Side-chain swaps in a minibinder against an archaeal FAD synthase

The binder covered a largely nonpolar surface of archaeal FAD synthase, formed by several helices and their adjoining loops and interspersed with charged side chains.

The target sequence, which may be a single domain of the enzyme, was: MVRVMATGVFDILHPGHVLFLREARKLGDELVVVVARDSTVERLKHKPIMNEDIRRFMVESLKPVDRAVLGHKDDMYKTVEDVRPDIIVLGYDQKFDEKEIEEECRKRGIKVKVVRLKKYGDSDLNGTRKIIFKIVDRVDDLYAKDRNS

The starting design, a helical minibinder of 67 residues, was: GRSEEDDDEEREREQMIRFAEVQIAFLEEFLQEAREDAANGKGDESEVELLEEVIDQFRDALKRAKQ

Modelled complex:
């Protein structure tokens, strides 16, 4: 039984996210996705458009995903200890060093292999950016309606 | 009657459903563009199939959440 772990924000899901998770699932028998908490994302960049519960729910509904969990706020390796994966999968643009993750896990008694996936599709990013601008406007409208409800 | 915790859970569930429906609508825009690209010989039919599957998966999840 090979457990694969992938991590990310997964704010507004787009084809690139879905393809990434499908490829990650192919590496093992079970895919656990760790969704970053709102507080973690805010500390590193901007507040997510979708809150962590929505992001986890949407990720968990995808066929290749066996389980989605919220990550630990302070230490990603605590999440690794909880999930106990055999393989940690990185996207092509995630700012982690594969060997550094493997070494830190080894110091904690965790044997993992880190695999970085390739970028898939050239045109997806350009179309995705245009659609993301549309999404931001419509999500703002949705939040305003909920406040008035 | 229902407790305050039950009412809060129902409200949060309904909000999650509404936001999930927005996400589906945007995936449908991606699908429309992918279909047009494929029809014009510029696209990848596998992307169309991927988007169709994902939208179906989200619709199934929402159906269960509404029960």
């Amino acid at each position: 039984m090979v457990r694969v772990m992938a991590t990310g924000v997964f704010d507004i899901l787009h084809p690139g996210h879905v393809l990434f998770l499908r490829e990650a699932r192919k590496l093992g028998d079970e895919l656990v996705v760790v969704v970053a908490r709102d507080s973690t994302v805010e500390r590193l960049k901007h507040k997510p458009i979708m809150n962590e519960d929505i992001r986890r729910f949407m990720v968990e509904s995808l066929k290749p995903v066996d389980r989605a969990v919220l990550g630990h706020k302070d230490d990603m390796y605590k999440t690794v200890e909880d999930v106990r994966p055999d393989i940690i999968v990185l996207g092509y643009d995630q700012k982690f060093d594969e060997k550094e993750i493997e070494e830190e896990c080894r110091k904690r008694g965790i044997k993992v292999k880190v695999v970085r996936l390739k970028k898939y599709g050239d045109s997806d990013l350009n179309g995705t950016r245009k659609i993301i601008f549309k999404i931001v406007d419509r999500v703002d409208d949705l939040y305003a309606k909920d406040r008035n409800s | 009657g229902r407790s305050e915790e039950d009412d809060d859970e129902e409200r949060e569930r309904e909000q999650m459903i509404r936001f999930a429906e927005v996400q589906i609508a945007f995936l449908e825009e991606f699908l429309q563009e992918a279909r047009e690209d494929a029809a014009n010989g510029k696209g990848d039919e596998s992307e169309v199939e991927l988007l169709e599957e994902v939208i179906d998966q989200f619709r199934d999840a929402l159906k269960r959440a509404k029960q």

All structures and outcomes below are computed predictions, with no experimental test behind them. Each step made one or two swaps in the binder and was compared with the incumbent, the best design up to that point.

Step 1 changed Arg18 to Ala in the binder's first helix, where the arginine formed a salt bridge with target Asp146. Predicted binding improved, and the variant became the incumbent. Ala18 rested against target Leu142, suggesting that a nonpolar contact suited this position better than a long, flexible charged side chain.

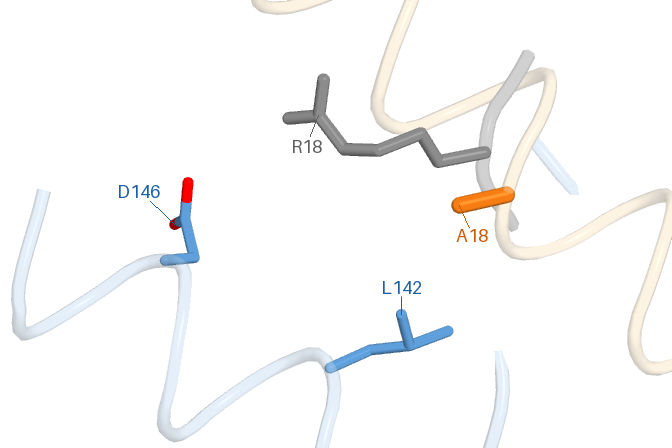
Arg18 to Ala beside target Leu142 and Asp146, with the old side chain in gray, the new one in orange and target residues in blue. These views use one predicted model apiece and draw its polar contacts as dashes; only those that persist from model to model count as bonds in the text.

Step 2 combined Val54 to Glu and Ala61 to Arg in the second helix. Val54 lay against target Val18 and Leu62, while Ala61 grazed target Phe57 and Ser61. The variant ranked far worse and was discarded. It could not be placed reliably on the target, so its contacts were unknown. Putting charges against nonpolar surface was probably costly, although neither swap was tested alone.

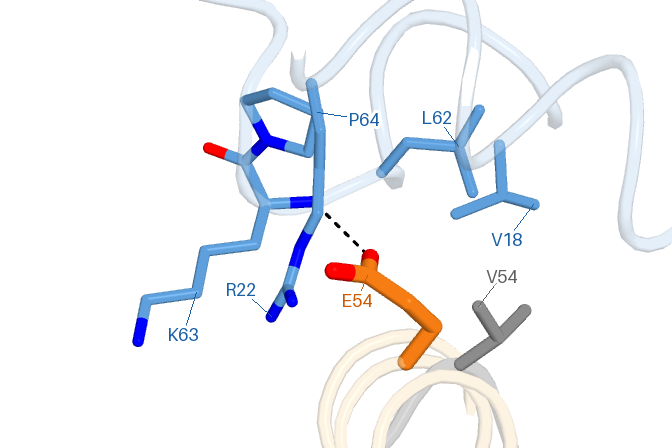
Val54 to Glu, with target Val18, Arg22, Leu62, Lys63 and Pro64.

Step 3 paired Phe19 to Ala with Leu27 to Phe in the first helix. Phe19 contacted target Met50, Ile54, Val139, Leu142 and Tyr143, whereas Leu27 only just reached target Leu13 and His14. Predicted binding was greatly improved, and both swaps were carried forward. Ala19 retained target Met50 and Ile54, and Phe27 covered target Leu13, His14, Pro15 and Val18. The new ring may have filled an underused space, and removing the old one may have let the helix settle, but their shares could not be separated.

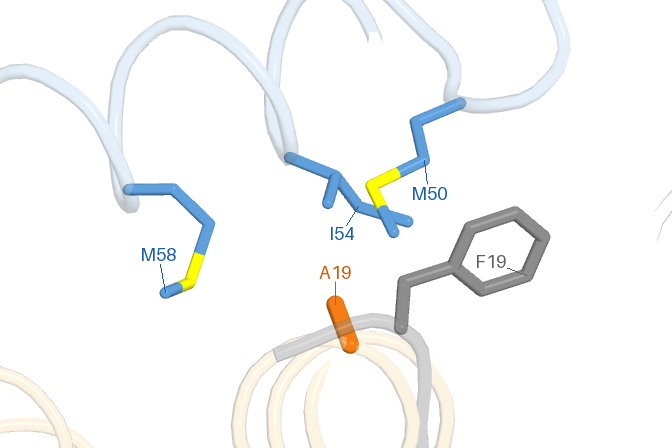
Phe19 to Ala near target Met50, Ile54 and Met58, with the old binder overlaid on the new pose.

In step 4, Ala19 to Phe was accompanied by Arg64 to His in the second helix. The alanine touched target Met50 and Ile54, and the arginine had marginal contact with target Ser61. This design ranked worse, leaving the incumbent in place. Phe19 regained target Val139, Leu142 and Tyr143, but His64 made no lasting contact and binder Glu29 lost its salt bridge to target Arg138. Together with the previous step, this suggested that position 19 preferred a small residue, even though a large one touched more of the target.

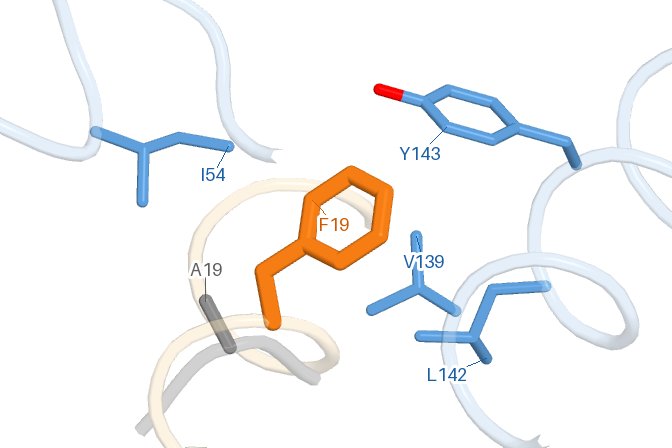
Ala19 to Phe among target Ile54, Val139, Leu142 and Tyr143, with the old binder overlaid on the new pose.

Step 5 introduced Glu33 to His in the first helix and Leu51 to Ser in the second. Glu33 brushed target Lys134 and Arg138, and Leu51 sat on target Pro15. Predicted binding was essentially unchanged, and neither swap was kept. Neither new residue engaged the target steadily. Binder Leu50 now reached target Pro15, perhaps compensating for its neighbor.

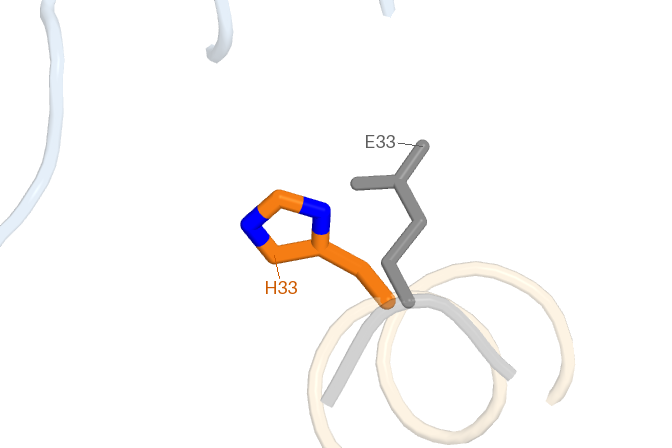
Glu33 to His, with the old binder overlaid on the new pose and no target residue near enough to draw.

Step 6 changed Phe30 to Gly, at a first-helix position that contacted target Pro15 and Ile135. The result ranked worse and was set aside. Gly30 had no persistent contact, and the binder shifted on the target. The likely cause was the loss of nonpolar packing, possibly compounded by glycine's tendency to destabilize helices.

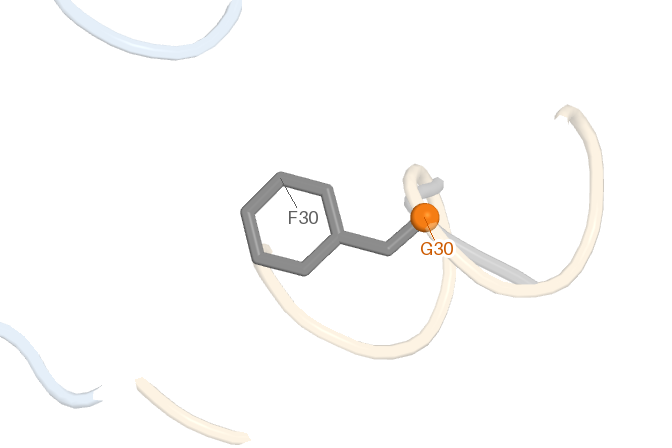
Phe30 to Gly, with the old binder overlaid on the new pose and no target residue within drawing range.

Step 7 tested Glu29 to Trp, replacing the first-helix partner in a salt bridge with target Arg138. The ranking stayed about level, so the incumbent remained. Trp29 leaned on target Lys134 instead. Either the salt bridge contributed little or the new packing roughly offset its loss.

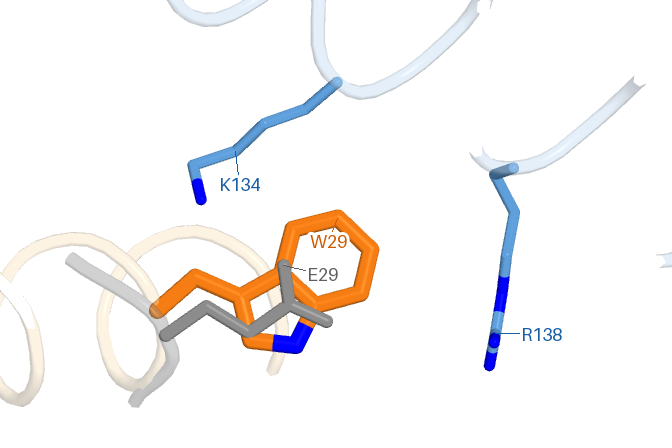
Glu29 to Trp beside target Lys134 and Arg138, with the old binder overlaid on the new pose.

Step 8 joined Gln15 to Tyr, in the first helix, with Ala61 to Val. Gln15 lightly touched target Asn51 and Ile54, and Ala61 lay against target Phe57. Predicted binding was sharply reduced, and the pair was dropped. Tyr15 met target Ile54 and Val61 stayed on target Phe57, but binder Met16 and Ala20 lost target Asp53 and Met58, respectively. One or both larger side chains may have propped the binder away from this target helix.

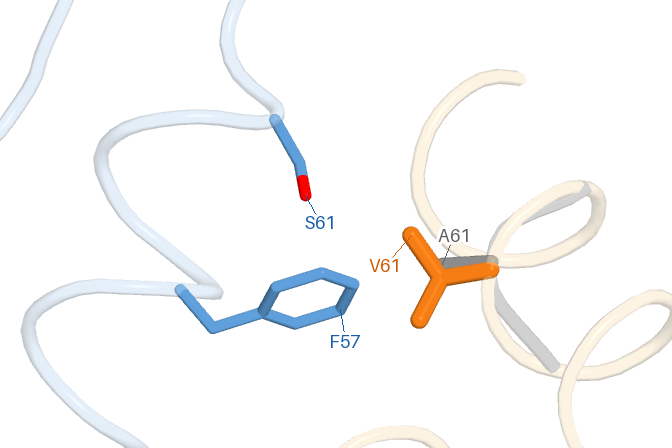
Ala61 to Val near target Phe57 and Ser61, with the old binder overlaid on the new pose.

Step 9 made the swap Leu50 to Ala in the second helix, where the leucine spanned target Val18, Leu19 and Arg22. It ranked worse and was not retained. Of these partners Ala50 kept only Arg22, and binder Ala20 and Gln23 both parted from target Met58. Alanine was apparently too short to cover the nonpolar patch.

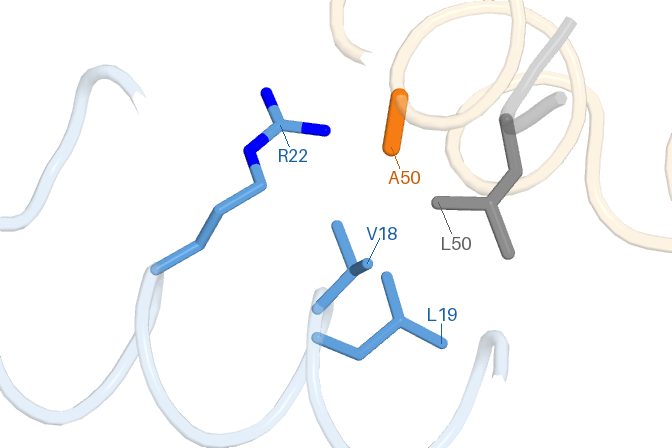
Leu50 to Ala, with target Val18, Leu19 and Arg22.

Step 10 combined Phe26 to Met and Glu29 to Asp in the first helix. Phe26 contacted target Ile12 and Leu142, while Glu29 paired with target Arg138. There was little change in predicted binding, and the incumbent stood. Met26 lay against target Ile12 and Ile135, and the shorter Asp29 found no stable partner. Methionine seemed an adequate nonpolar substitute, and the salt bridge again appeared dispensable.

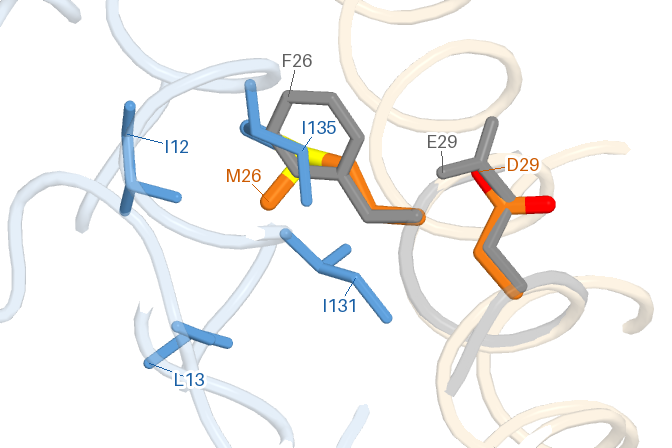
Phe26 to Met and Glu29 to Asp near target Ile12, Leu13, Ile131 and Ile135, with the old binder overlaid on the new pose.

In step 11, Lys42 to Gln altered a binder loop residue lying close to the like charge of target Lys130. The variant ranked about the same and was not adopted. Gln42 made no consistent contact with the target. Any repulsion between the lysines was probably weak, as is common for flexible charges in water.

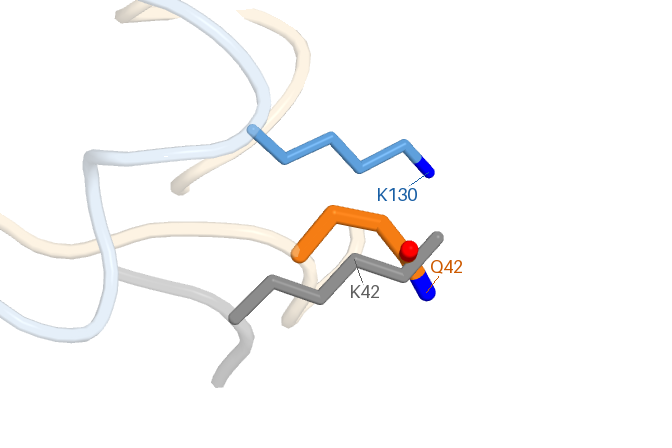
Lys42 to Gln, with target Lys130.

Step 12 changed Phe27 to Tyr, adding a hydroxyl to the ring that covered target Leu13, His14, Pro15 and Val18. Predicted binding was reduced, so phenylalanine stayed. Tyr27 hydrogen-bonded to the backbone of target Leu13 and His14 but no longer touched Val18, and binder Gln23 lost its own hydrogen bond to the target Leu13 backbone. The hydroxyl may thus have displaced an existing interaction while disturbing the packing.

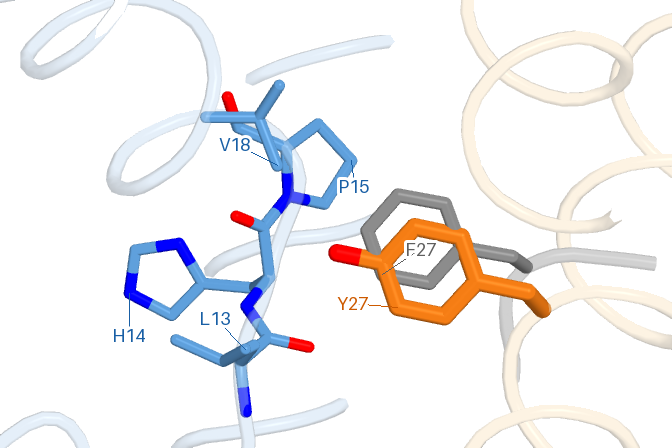
Phe27 to Tyr, with target Leu13, His14, Pro15 and Val18.

Step 13 tested Leu50 to Phe, again at the position facing target Val18, Leu19 and Arg22. This variant ranked better and became the incumbent. Phe50 preserved those contacts and extended to target Pro15. The progression from alanine through leucine to phenylalanine suggested that this patch rewarded broader nonpolar coverage.

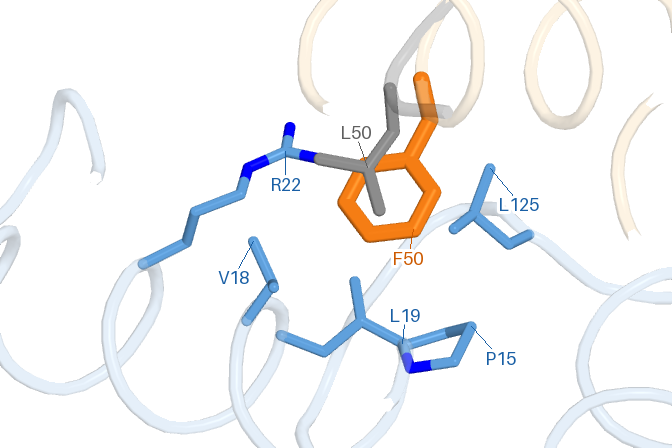
Leu50 to Phe, with target Pro15, Val18, Leu19, Arg22 and Leu125.

Step 14 paired Phe30 to Leu with Leu51 to Tyr. Phe30 rested on target Pro15, which Leu51 now scarcely reached. The pair improved predicted binding and was carried forward. Leu30 contacted target Pro15 and Ile131, Tyr51 settled against the same proline, and binder Gln23 gained target Ile12. The two binder helices may have enclosed the proline more snugly, although the benefit could not be assigned to either swap.

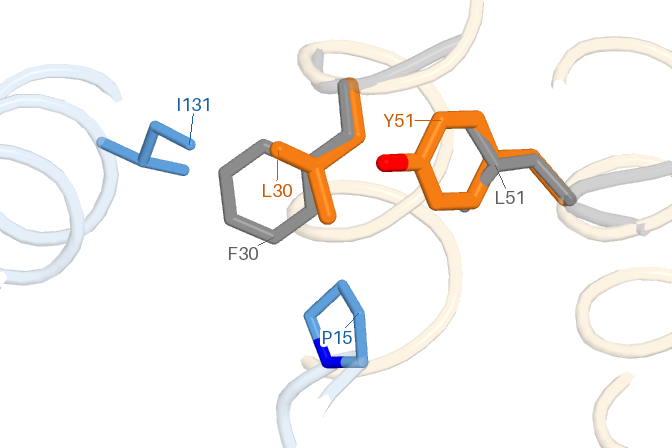
Phe30 to Leu and Leu51 to Tyr near target Pro15 and Ile131, with the old binder overlaid on the new pose.

Step 15 changed Ala38 to Phe at a first-helix position with no regular target contact. The ranking hardly moved, and the alanine was kept. Phe38 did not engage the target either, presumably because it lay outside the interface.

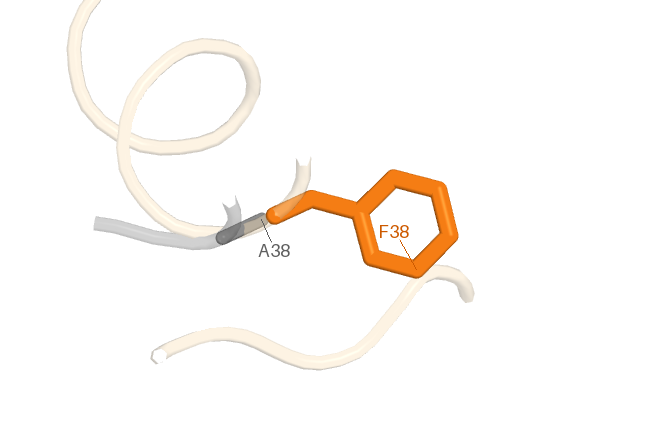
Ala38 to Phe, with no target residue close enough to show.

Step 16 combined Gln15 to Asn and Phe26 to His. In the incumbent, Gln15 hydrogen-bonded to target Asp146, and Phe26 sat among target His14, Thr128, Ile131 and Ile135. A large reduction in predicted binding followed, and both swaps were discarded. Asn15 exchanged the hydrogen bond for contact with target Ile54, while His26 only skimmed target Leu13 and His14. The smaller, more polar ring probably suited the isoleucines poorly, though the lost hydrogen bond may also have mattered.

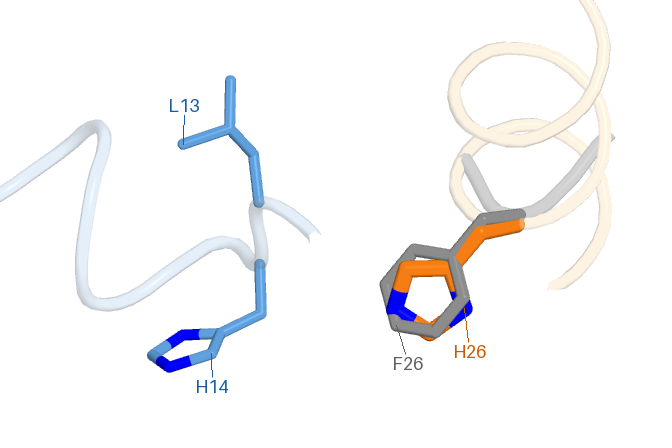
Phe26 to His near target Leu13 and His14, with the old binder overlaid on the new pose.

Step 17 introduced Met16 to Leu and Phe26 to Tyr, both in the first helix. Met16 lay across target Asp53, Ile54 and Phe57, and Phe26 contacted target His14, Thr128, Ile131 and Ile135. The variant ranked on a par with the incumbent and did not replace it. Leu16 kept target Ile54 and Phe57, while Tyr26 contacted target Ile12, Leu13, His14 and Ile131 and hydrogen-bonded to Thr128. Both swaps seemed to preserve enough nonpolar bulk.

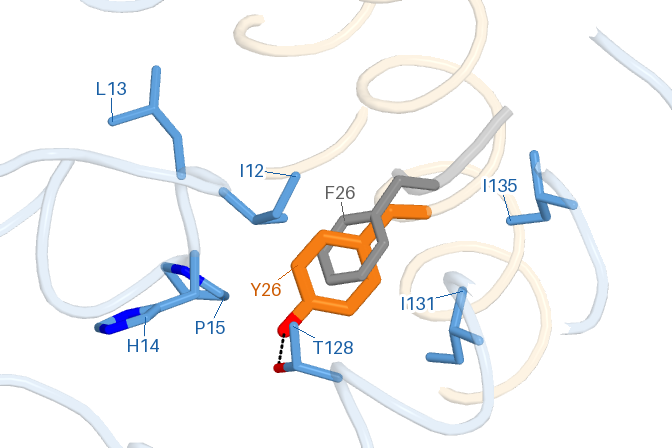
Phe26 to Tyr, with target Ile12, Leu13, His14, Pro15, Thr128, Ile131 and Ile135.

Step 18 made the swaps Ala18 to Arg and Phe50 to Asn. Ala18 touched target Leu142, and Phe50 covered target Pro15, Val18, Leu19 and Arg22. The design ranked far worse and was dropped. No dependable bound arrangement emerged from which to read contacts. Earlier steps suggested that both swaps could have contributed, since alanine had outranked arginine at position 18 and position 50 had favored nonpolar bulk.

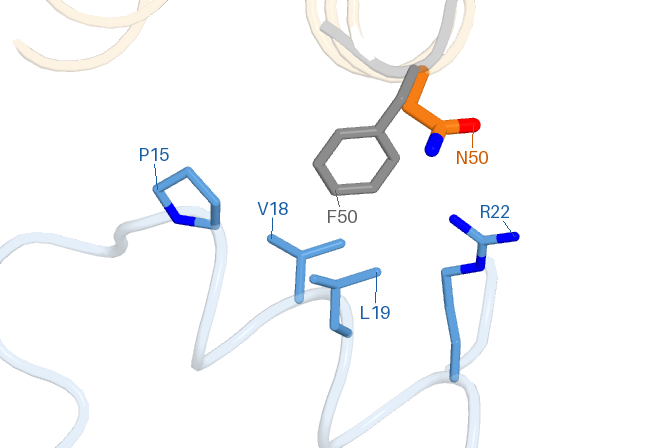
Phe50 to Asn near target Pro15, Val18, Leu19 and Arg22, with the variant overlaid on the earlier design's pose.

Step 19 paired Ala18 to Phe with Val22 to Leu in the first helix. Ala18 rested on target Leu142, and Val22 on target Met50, Arg138 and Val139. Predicted binding was about the same, and the incumbent was retained. Phe18 reached target Val139 as well as Leu142, while Leu22 moved to target Ile135. The added bulk appeared to redistribute contacts without a net gain.

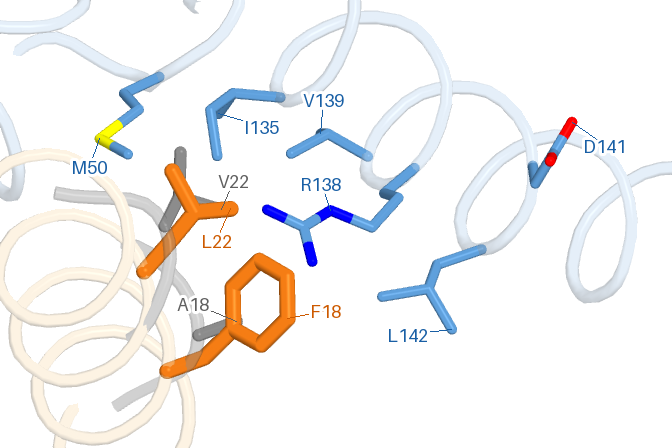
Val22 to Leu and Ala18 to Phe, with target Met50, Ile135, Arg138, Val139, Asp141 and Leu142.

The best design overall came from step 14. It carried Arg18 to Ala, Phe19 to Ala, Leu27 to Phe, Phe30 to Leu, Leu50 to Phe and Leu51 to Tyr. It ranked far better than the starting design, and its interface was predicted with confidence.

Its sequence was: GRSEEDDDEEREREQMIAAAEVQIAFFEELLQEAREDAANGKGDESEVEFYEEVIDQFRDALKRAKQ

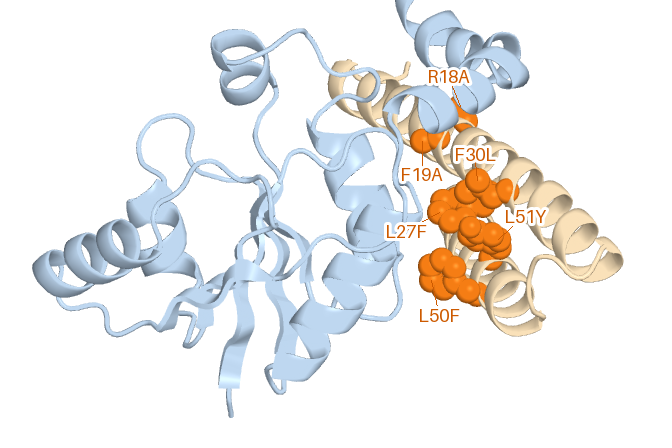
The whole final complex, with the target in pale blue, the binder in pale orange and side chains that differ from the start as orange spheres.

Overall, the predictions favored nonpolar coverage of the target from Leu13 to Leu19, especially around Pro15. On the binder, this meant phenylalanine at positions 27 and 50, and leucine at 30 together with tyrosine at 51. Binder position 26, near target Ile131 and Ile135, accepted phenylalanine, methionine or tyrosine. The best design also retained hydrogen bonds from binder Gln23 and Gln57 to the backbone of target Leu13 and Lys63, respectively, and the packing of binder Phe58 against target Leu13, Met58 and Leu62, although these binder positions were never varied. Alanine appeared to suit binder positions 19 and 61, and valine position 54, on the evidence of paired swaps. At binder position 18, a nonpolar residue was preferred to arginine.

In the binder, the predictions disfavored glycine at 30, alanine at 50 and tyrosine at 27. Paired swaps also cautioned against charges at 54 and 61, added bulk at 15, 19 and 61, histidine at 26 and asparagine at 50. Swaps at binder positions 29, 33, 38 and 42 brought no clear benefit, so predicted binding seemed to depend more on well-fitted nonpolar side chains than on peripheral charge interactions.